The target is a DUF5615 domain-containing protein from Bacteroidota.

Target sequence: MKFIVDTQLPPRLSKFLSGKGFDAIHTTRFPDGHLLDDEAIRRIAKAEDRIIVTKDSDFFDHYLVKGAPPCVLLFRMGNLSNKELLVQFEKHLPQVQQLFEDGAGLVEFYEGSLVRF

Starting nanobody, numbered sequentially along the chain: QVQLQESGGGLVQAGGSLRLSCAASGNISGIEFMGWYRQAPGKERELVASIDSAGTTKYADSVKGRFTISRDNAKNTVYLQMNSLKPEDTAVYYCAAIALVAIDEDLGVYYYKMYWGQGTQVTVSS

Computed backbone of the complex, before any changes:
Amino acid sequence: MKFIVDTQLPPRLSKFLSGKGFDAIHTTRFPDGHLLDDEAIRRIAKAEDRIIVTKDSDFFDHYLVKGAPPCVLLFRMGNLSNKELLVQFEKHLPQVQQLFEDGAGLVEFYEGSLVRF
Amino acid sequence: QVQLQESGGGLVQAGGSLRLSCAASGNISGIEFMGWYRQAPGKERELVASIDSAGTTKYADSVKGRFTISRDNAKNTVYLQMNSLKPEDTAVYYCAAIALVAIDEDLGVYYYKMYWGQGTQVTVSS
């Protein structure tokens, strides 16, 4: 599985995924990566077969109309610090991986639950 | 499965009105969102109006003040009242629903699906 982590999430999330053996990048890999818009991120994700990892509801809205590819992992954990978010992600990563391997196009990650589309 | 049946499209002169209906049937108990999307030739499908289970509505800026979405829960039907129609409102209008279709309680996973109607043509002549 390959990932692209959106600018609003910390680069250490992509490093964590890489440490688990995944091909993961963060938008800061690119010159001016903090200026990439959602359409640019979707184009990169589609071209490189990457799951978008984001907090931004615009990726959800686009998925409803256009579907996958690209697939989306959407964090819905509004009050967690980046450290707490990483703890929750590490705990549930096997289930998230299984959902995408079973054909999910969009997974929403809530505290205490997963929502699959 | 959820089935969505649109009706009420047609040809109307600019400034006129139409009322679209969308009846939901099948496994409807899990529906949490219903809405109307439209697609004009050569354009992407776009949200027009939506209503959730709490009755909260949203509208595209281009239709605010002219269109009203409403819901009849007893009939599992949503309506789109379209007033002051303009030629740029010409499109195929699609009913959509998002439904909870399964829960895996052991994994804590909630399975959702989006359903689409076949679409109904609305044509606004000048």

Every structure and binding effect described here is a computed prediction, not a measurement.

The first candidate changes two residues in the binder's CDR3 loop, isoleucine 98 to phenylalanine and tyrosine 112 to tryptophan, and is predicted to impair binding severely. Originally, Ile98 lies against target Leu64 and Phe117, while Tyr112 covers target Val115 and Phe117. The variant cannot be placed reliably, perhaps because the larger rings crowd this patch. The starting design remains the baseline.

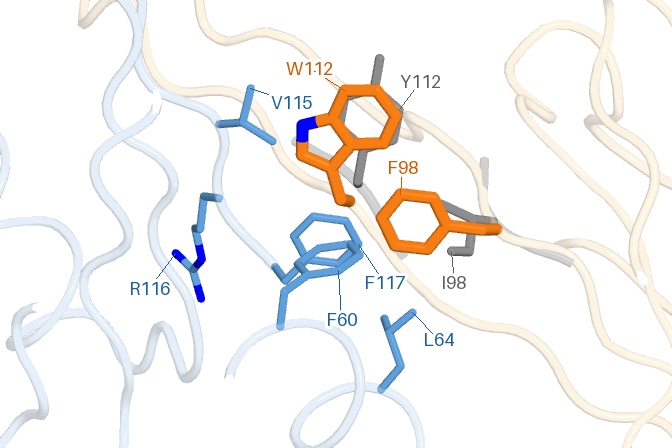
Isoleucine 98 to phenylalanine and tyrosine 112 to tryptophan, overlaid on the earlier pose near target Leu64 and Phe117, with old side chains gray, new ones orange and target residues blue. Each close-up shows one of several predicted models, with close polar atoms joined by dashes; some don't hold up in repeat predictions, and the text doesn't count them.

Changing serine 29 to tyrosine and phenylalanine 33 to tyrosine, both in CDR1, is predicted to be deleterious. Neither position holds a steady target contact before or after, so the contacts offer no explanation.

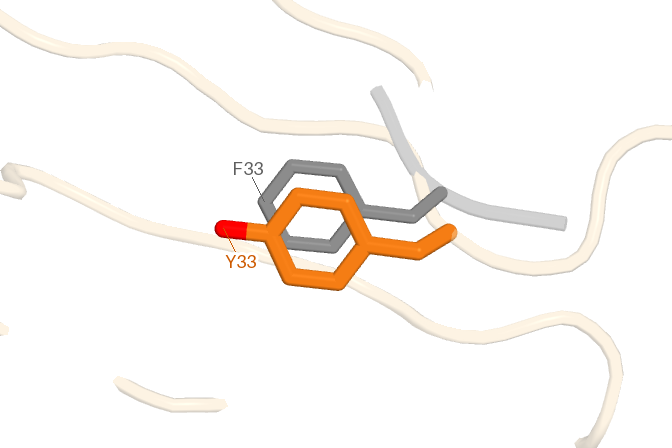
Phenylalanine 33 to tyrosine, with no target residue near enough to draw.

With isoleucine 98 to methionine and methionine 114 to phenylalanine, the candidate underperforms in silico. Met98 keeps target Phe117 but loses Leu64, which the new Phe114 still touches. Binder Trp116 gains target Val65 as Tyr37 loses it, suggesting a less favorable seating against the target's helix.

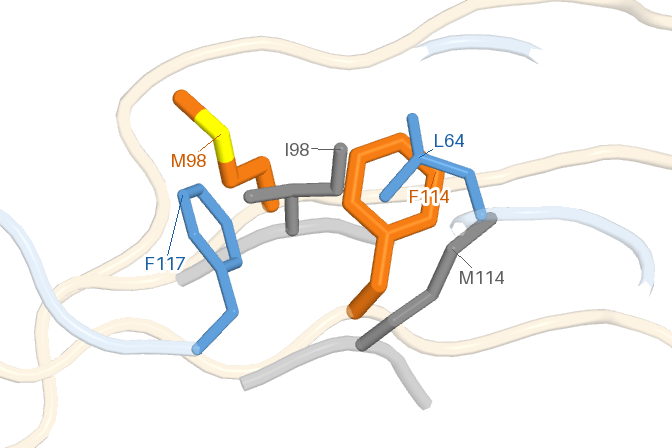
Isoleucine 98 to methionine and methionine 114 to phenylalanine, with target Leu64 and Phe117.

Three CDR3 substitutions, tyrosine 110 to isoleucine, tyrosine 112 to alanine and methionine 114 to alanine, are predicted to improve binding greatly. The backbone hydrogen bonds from this segment to target Leu114 and Arg116 persist, pairing it with the target's strand. Ile110 trades target Ser113 for the hydrophobic Val115, Ala112 still meets Phe117, and Ala114 only grazes Leu64. Elsewhere, binder Phe33 reaches target Phe60 and Tyr37 hydrogen-bonds to Asp61. Shedding bulk may let the nanobody settle closer, though no single substitution can be credited. This becomes the baseline.

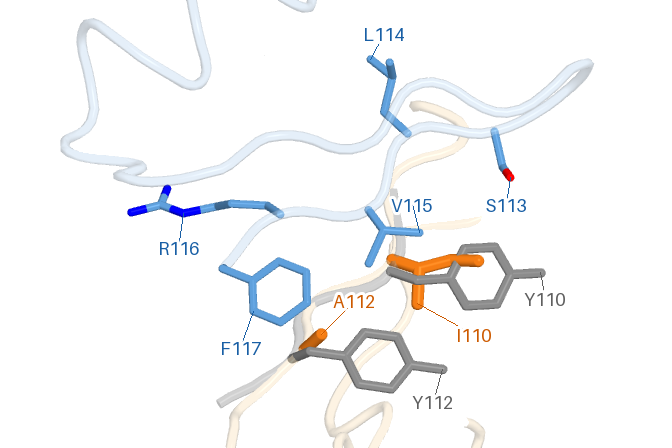
Tyrosine 110 to isoleucine and tyrosine 112 to alanine, along target Ser113 to Phe117.

Valine 109 to glycine with alanine 112 to lysine is predicted to be strongly deleterious. Val109 lies against target Leu99 and Leu114, whereas glycine only brushes Leu114. Lys112 adds target Val115, but binder Phe33 loses Phe60 and Leu47 loses Asp61. Either the missing hydrophobic side chain or the restored bulk could be responsible.

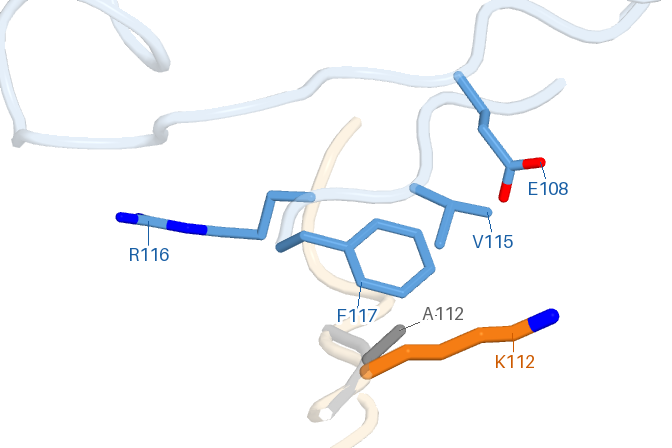
Alanine 112 to lysine, with target Glu108, Val115, Arg116 and Phe117.

A candidate combining phenylalanine 33 to leucine, lysine 58 to asparagine and isoleucine 98 to histidine underperforms badly in silico. In the baseline, Lys58 of CDR2 hydrogen-bonds to target Ser57 and forms salt bridges with Asp58 and Asp61. The shorter, neutral asparagine keeps none of these. Leu33 and His98 both give up target Phe60 and Leu64, and the pose shifts, plausibly because so much of the hold on the helix is gone.

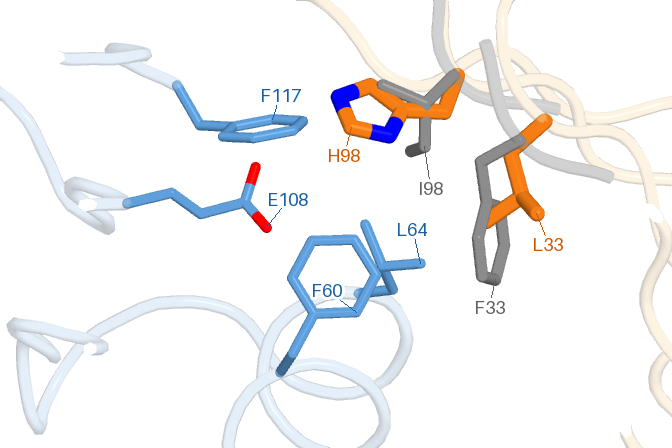
Isoleucine 98 to histidine and phenylalanine 33 to leucine, with target Phe60, Leu64 and Phe117.

Lysine 58 to isoleucine with valine 109 to isoleucine is predicted to impair binding sharply. Ile58 has no charge to offer the target's aspartates and makes no steady contact. Ile109 keeps target Leu99 but not Leu114, and binder Glu44 loses its salt bridge to target Lys66. The missing lysine is the likelier cause.

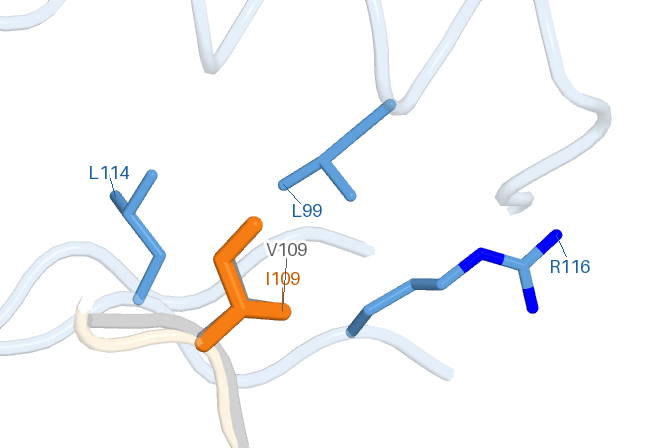
Valine 109 to isoleucine, with target Leu99, Leu114 and Arg116.

A large predicted loss follows valine 109 to methionine with alanine 112 to isoleucine. The pose is different: Met109 leaves target Leu99 for His92, Gly112, Ser113 and Leu114, while binder Ile112 takes over the backbone bonds to both Leu114 and Arg116. The strand pairing appears to have slipped, perhaps because the original arrangement cannot accommodate these side chains.

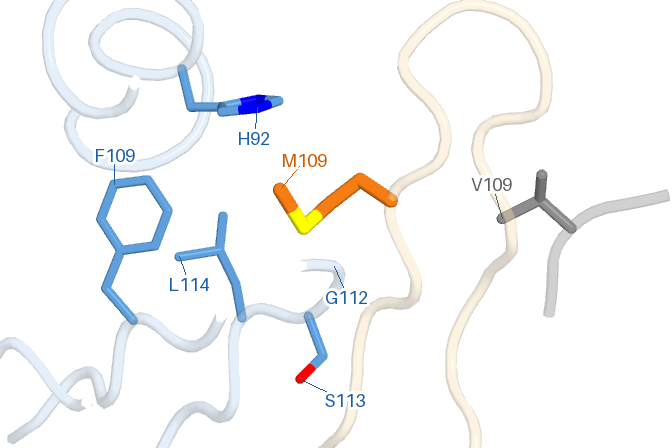
Valine 109 to methionine, with the old binder overlaid on the new pose near target His92, Gly112 and Leu114.

Valine 109 to isoleucine with tyrosine 111 to aspartate is predicted to be neutral. Ile109 again keeps only target Leu99. Asp111 replaces the ring's contact with target Arg116 by a salt bridge, so either chemistry seems to suit that arginine. Tolerance of Ile109 here also supports blaming the earlier loss on the removal of Lys58. The baseline stands.

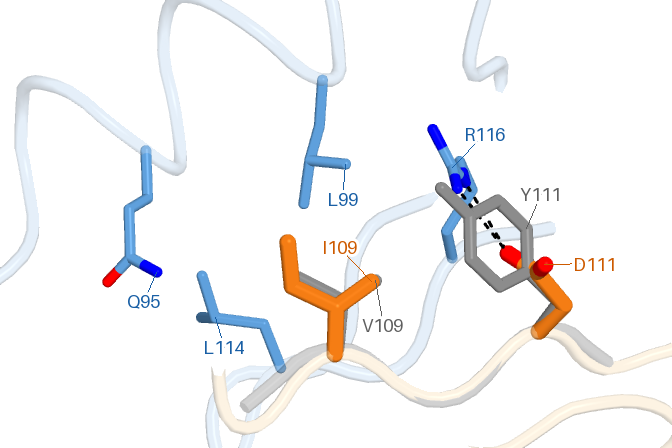
Valine 109 to isoleucine and tyrosine 111 to aspartate, with target Leu99 and Arg116.

Pairing isoleucine 98 to valine with valine 109 to isoleucine outperforms the baseline in silico. Val98 retains target Phe117 and releases Phe60 and Leu64, while Ile109 rests on Leu99. The framework engages target Leu64, with Tyr37 against it and Trp116 hydrogen-bonded to its backbone. Since Ile109 brought no gain alongside Asp111, the smaller valine may be what helps, by making room at the helix. Both substitutions enter the new baseline.

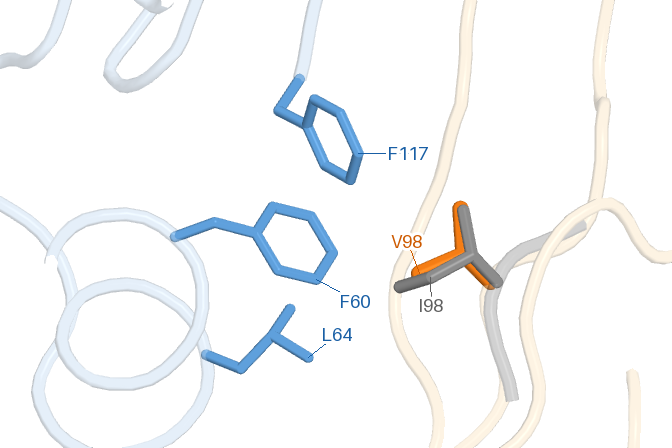
Isoleucine 98 to valine, with target Phe60, Leu64 and Phe117.

Phenylalanine 33 to tyrosine with leucine 107 to glycine leaves predicted binding about the same. Tyr33 preserves the ring's contacts with target Phe60 and Leu64, although binder Tyr37 loses its nonpolar contacts with Asp61 and Leu64. Position 107 bonds to target Gln95 through its backbone, which glycine does too.

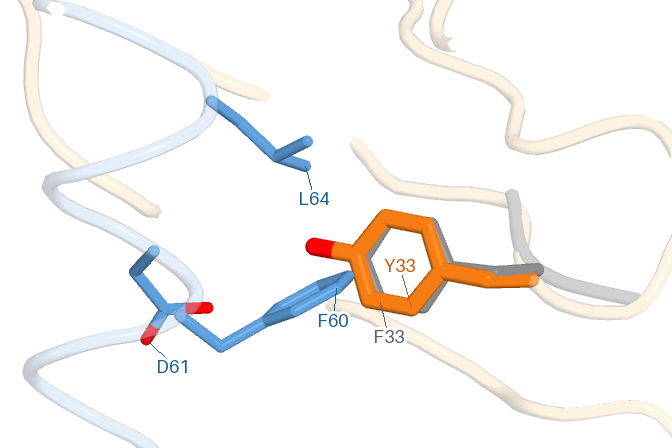
Phenylalanine 33 to tyrosine, with target Phe60, Asp61 and Leu64.

Valine 98 to tryptophan, glycine 108 to glutamine and tyrosine 111 to tryptophan together are predicted to be highly deleterious. Gln108 and Trp111 keep their predecessors' contacts with target Leu114 and Arg116, respectively. Trp98 spreads across target Phe60, Val115 and Phe117, but binder Trp116 loses its hydrogen bond to Leu64. The large ring at 98 may prop the surfaces apart.

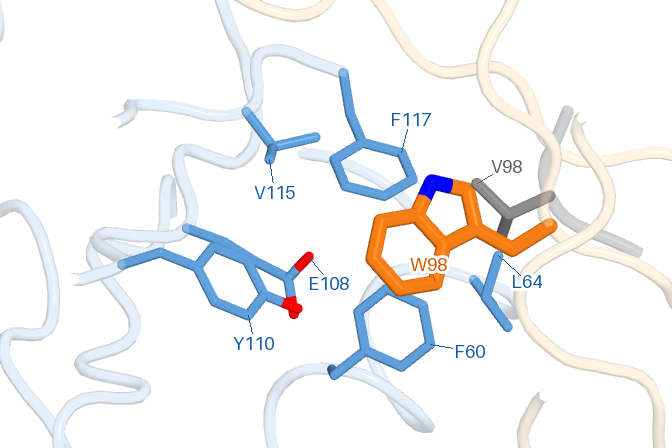
Valine 98 to tryptophan, with target Phe60, Leu64, Val115 and Phe117.

The candidate with leucine 107 to valine and alanine 112 to glycine underperforms by a wide margin in silico. Both positions keep their backbone bonds, but position 112 no longer touches target Phe117, and binder Gly108 loses its bond to target Leu114. Alanine's methyl group probably matters, both as a contact and because glycine makes a strand more flexible.

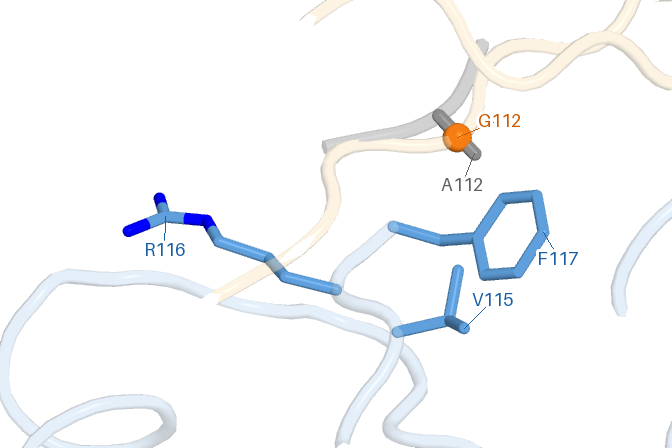
Alanine 112 to glycine, with target Val115, Arg116 and Phe117.

Combining phenylalanine 33 to tyrosine, alanine 54 to glycine and leucine 107 to glycine is predicted to be neutral. Tyr33 still meets target Phe60 and Leu64, and CDR2 position 54 has no steady contact in either form. This time Gly107 loses the bond to target Gln95, which therefore seems dispensable.

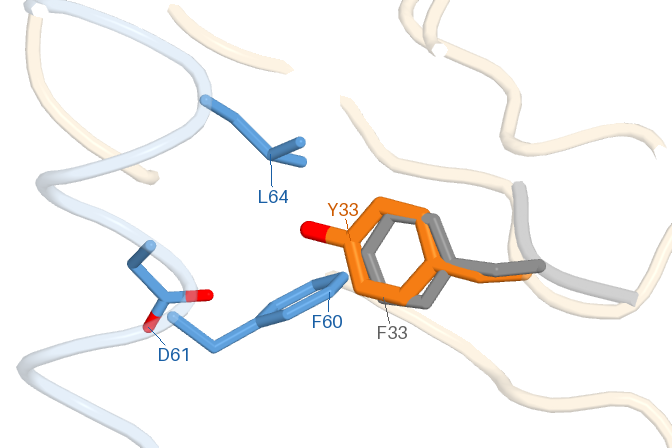
Phenylalanine 33 to tyrosine, beside target Phe60, Asp61 and Leu64.

Little change in binding is predicted for leucine 107 to glutamine with isoleucine 110 to valine. Gln107 adds a side-chain hydrogen bond to target Gln95 without evident benefit. Val110, branched like isoleucine, preserves the strand pairing and the contact with target Val115.

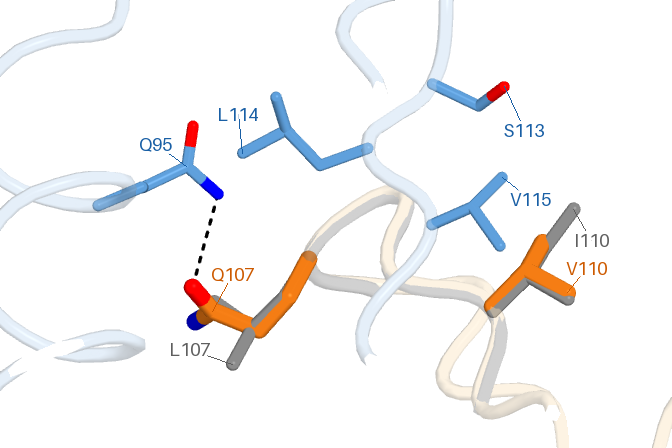
Isoleucine 110 to valine and leucine 107 to glutamine, with target Gln95 and Val115.

Serine 29 to tyrosine with phenylalanine 33 to tyrosine, now made on the current baseline, is predicted to be neutral. Tyr29 makes no steady contact, while Tyr33 keeps target Phe60 and Leu64. The same pair underperformed on the starting design, so its effect appears to depend on the surrounding interface.

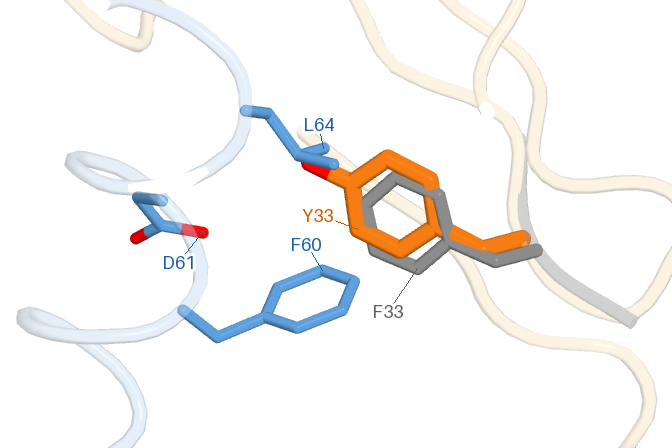
Phenylalanine 33 to tyrosine, shown with target Phe60, Asp61 and Leu64.

Lysine 58 to histidine, valine 98 to leucine and isoleucine 110 to tryptophan are predicted to impair binding heavily. His58, shorter and mostly uncharged, loses target Ser57, Asp58 and Asp61. Leu98 adds target Phe60 and Trp110 retains the strand contacts, but binder Tyr37 and Trp116 lose their respective contact and hydrogen bond with Leu64. Lost charge and added bulk may both contribute.

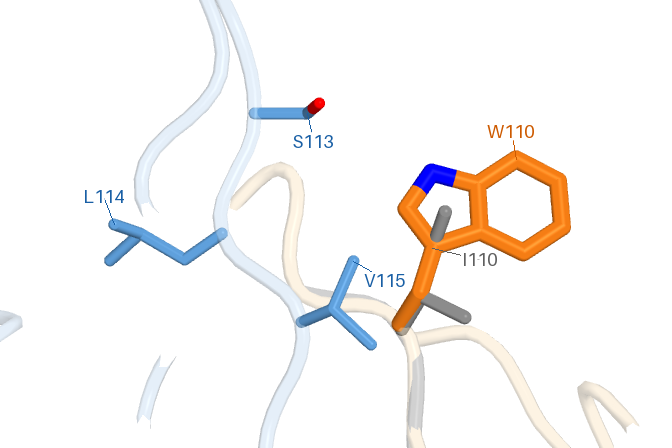
Isoleucine 110 to tryptophan, with target Ser113, Leu114 and Val115.

Isoleucine 28 to valine with glycine 108 to arginine performs on a par with the baseline in silico. CDR1 position 28 has no steady contact either way. Arg108 keeps the backbone bond to target Leu114 and also touches target Gly112, suggesting room for a long side chain. Neither substitution is carried forward.

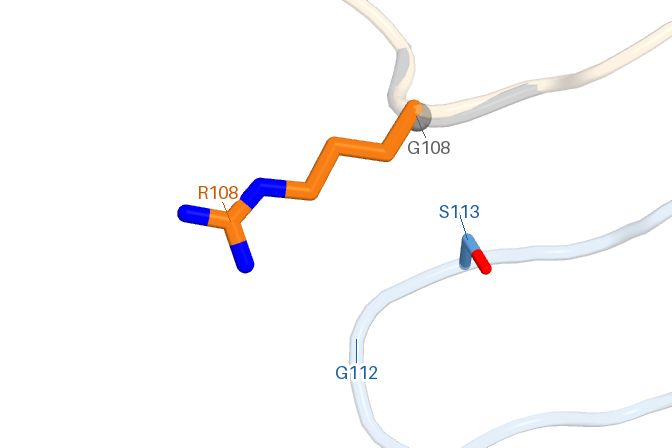
Glycine 108 to arginine, with target Gly112 and Ser113.

The best design overall carries isoleucine 98 to valine, valine 109 to isoleucine, tyrosine 110 to isoleucine, tyrosine 112 to alanine and methionine 114 to alanine. It far outperforms the starting design in silico, with a confidently predicted interface.

Final sequence: QVQLQESGGGLVQAGGSLRLSCAASGNISGIEFMGWYRQAPGKERELVASIDSAGTTKYADSVKGRFTISRDNAKNTVYLQMNSLKPEDTAVYYCAAVALVAIDEDLGIIYAKAYWGQGTQVTVSS

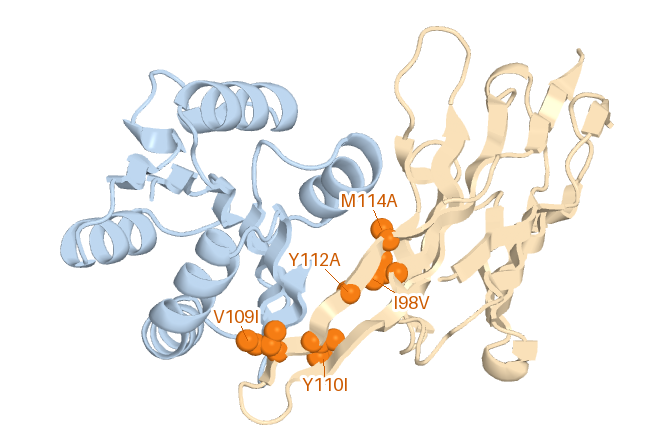
The final complex, with the target pale blue, the binder pale orange and side chains that differ from the start as orange spheres.

The predictions favor a binder that pairs its CDR3 backbone with target Leu114 and Arg116 through positions 108, 110 and 112, using compact side chains along the way. That means valine or isoleucine at 109 for target Leu99 and at 110 for Val115, with alanine at 112 and valine at 98 against Phe117. Alanine at binder position 114 accompanies this fit.

At the target's helix, they favor Lys58 for the acidic Asp58 and Asp61, an aromatic ring at 33 for Phe60 and Leu64, and the framework residues Tyr37, Arg45, Leu47 and Trp116 along Asp61, Leu64 and Val65. Binder positions 107, 108 and 111 allow some variety. Although each was tried only in combination, the changes to avoid are replacing Lys58, enlarging 98 or 112, and reducing 109 or 112 to glycine.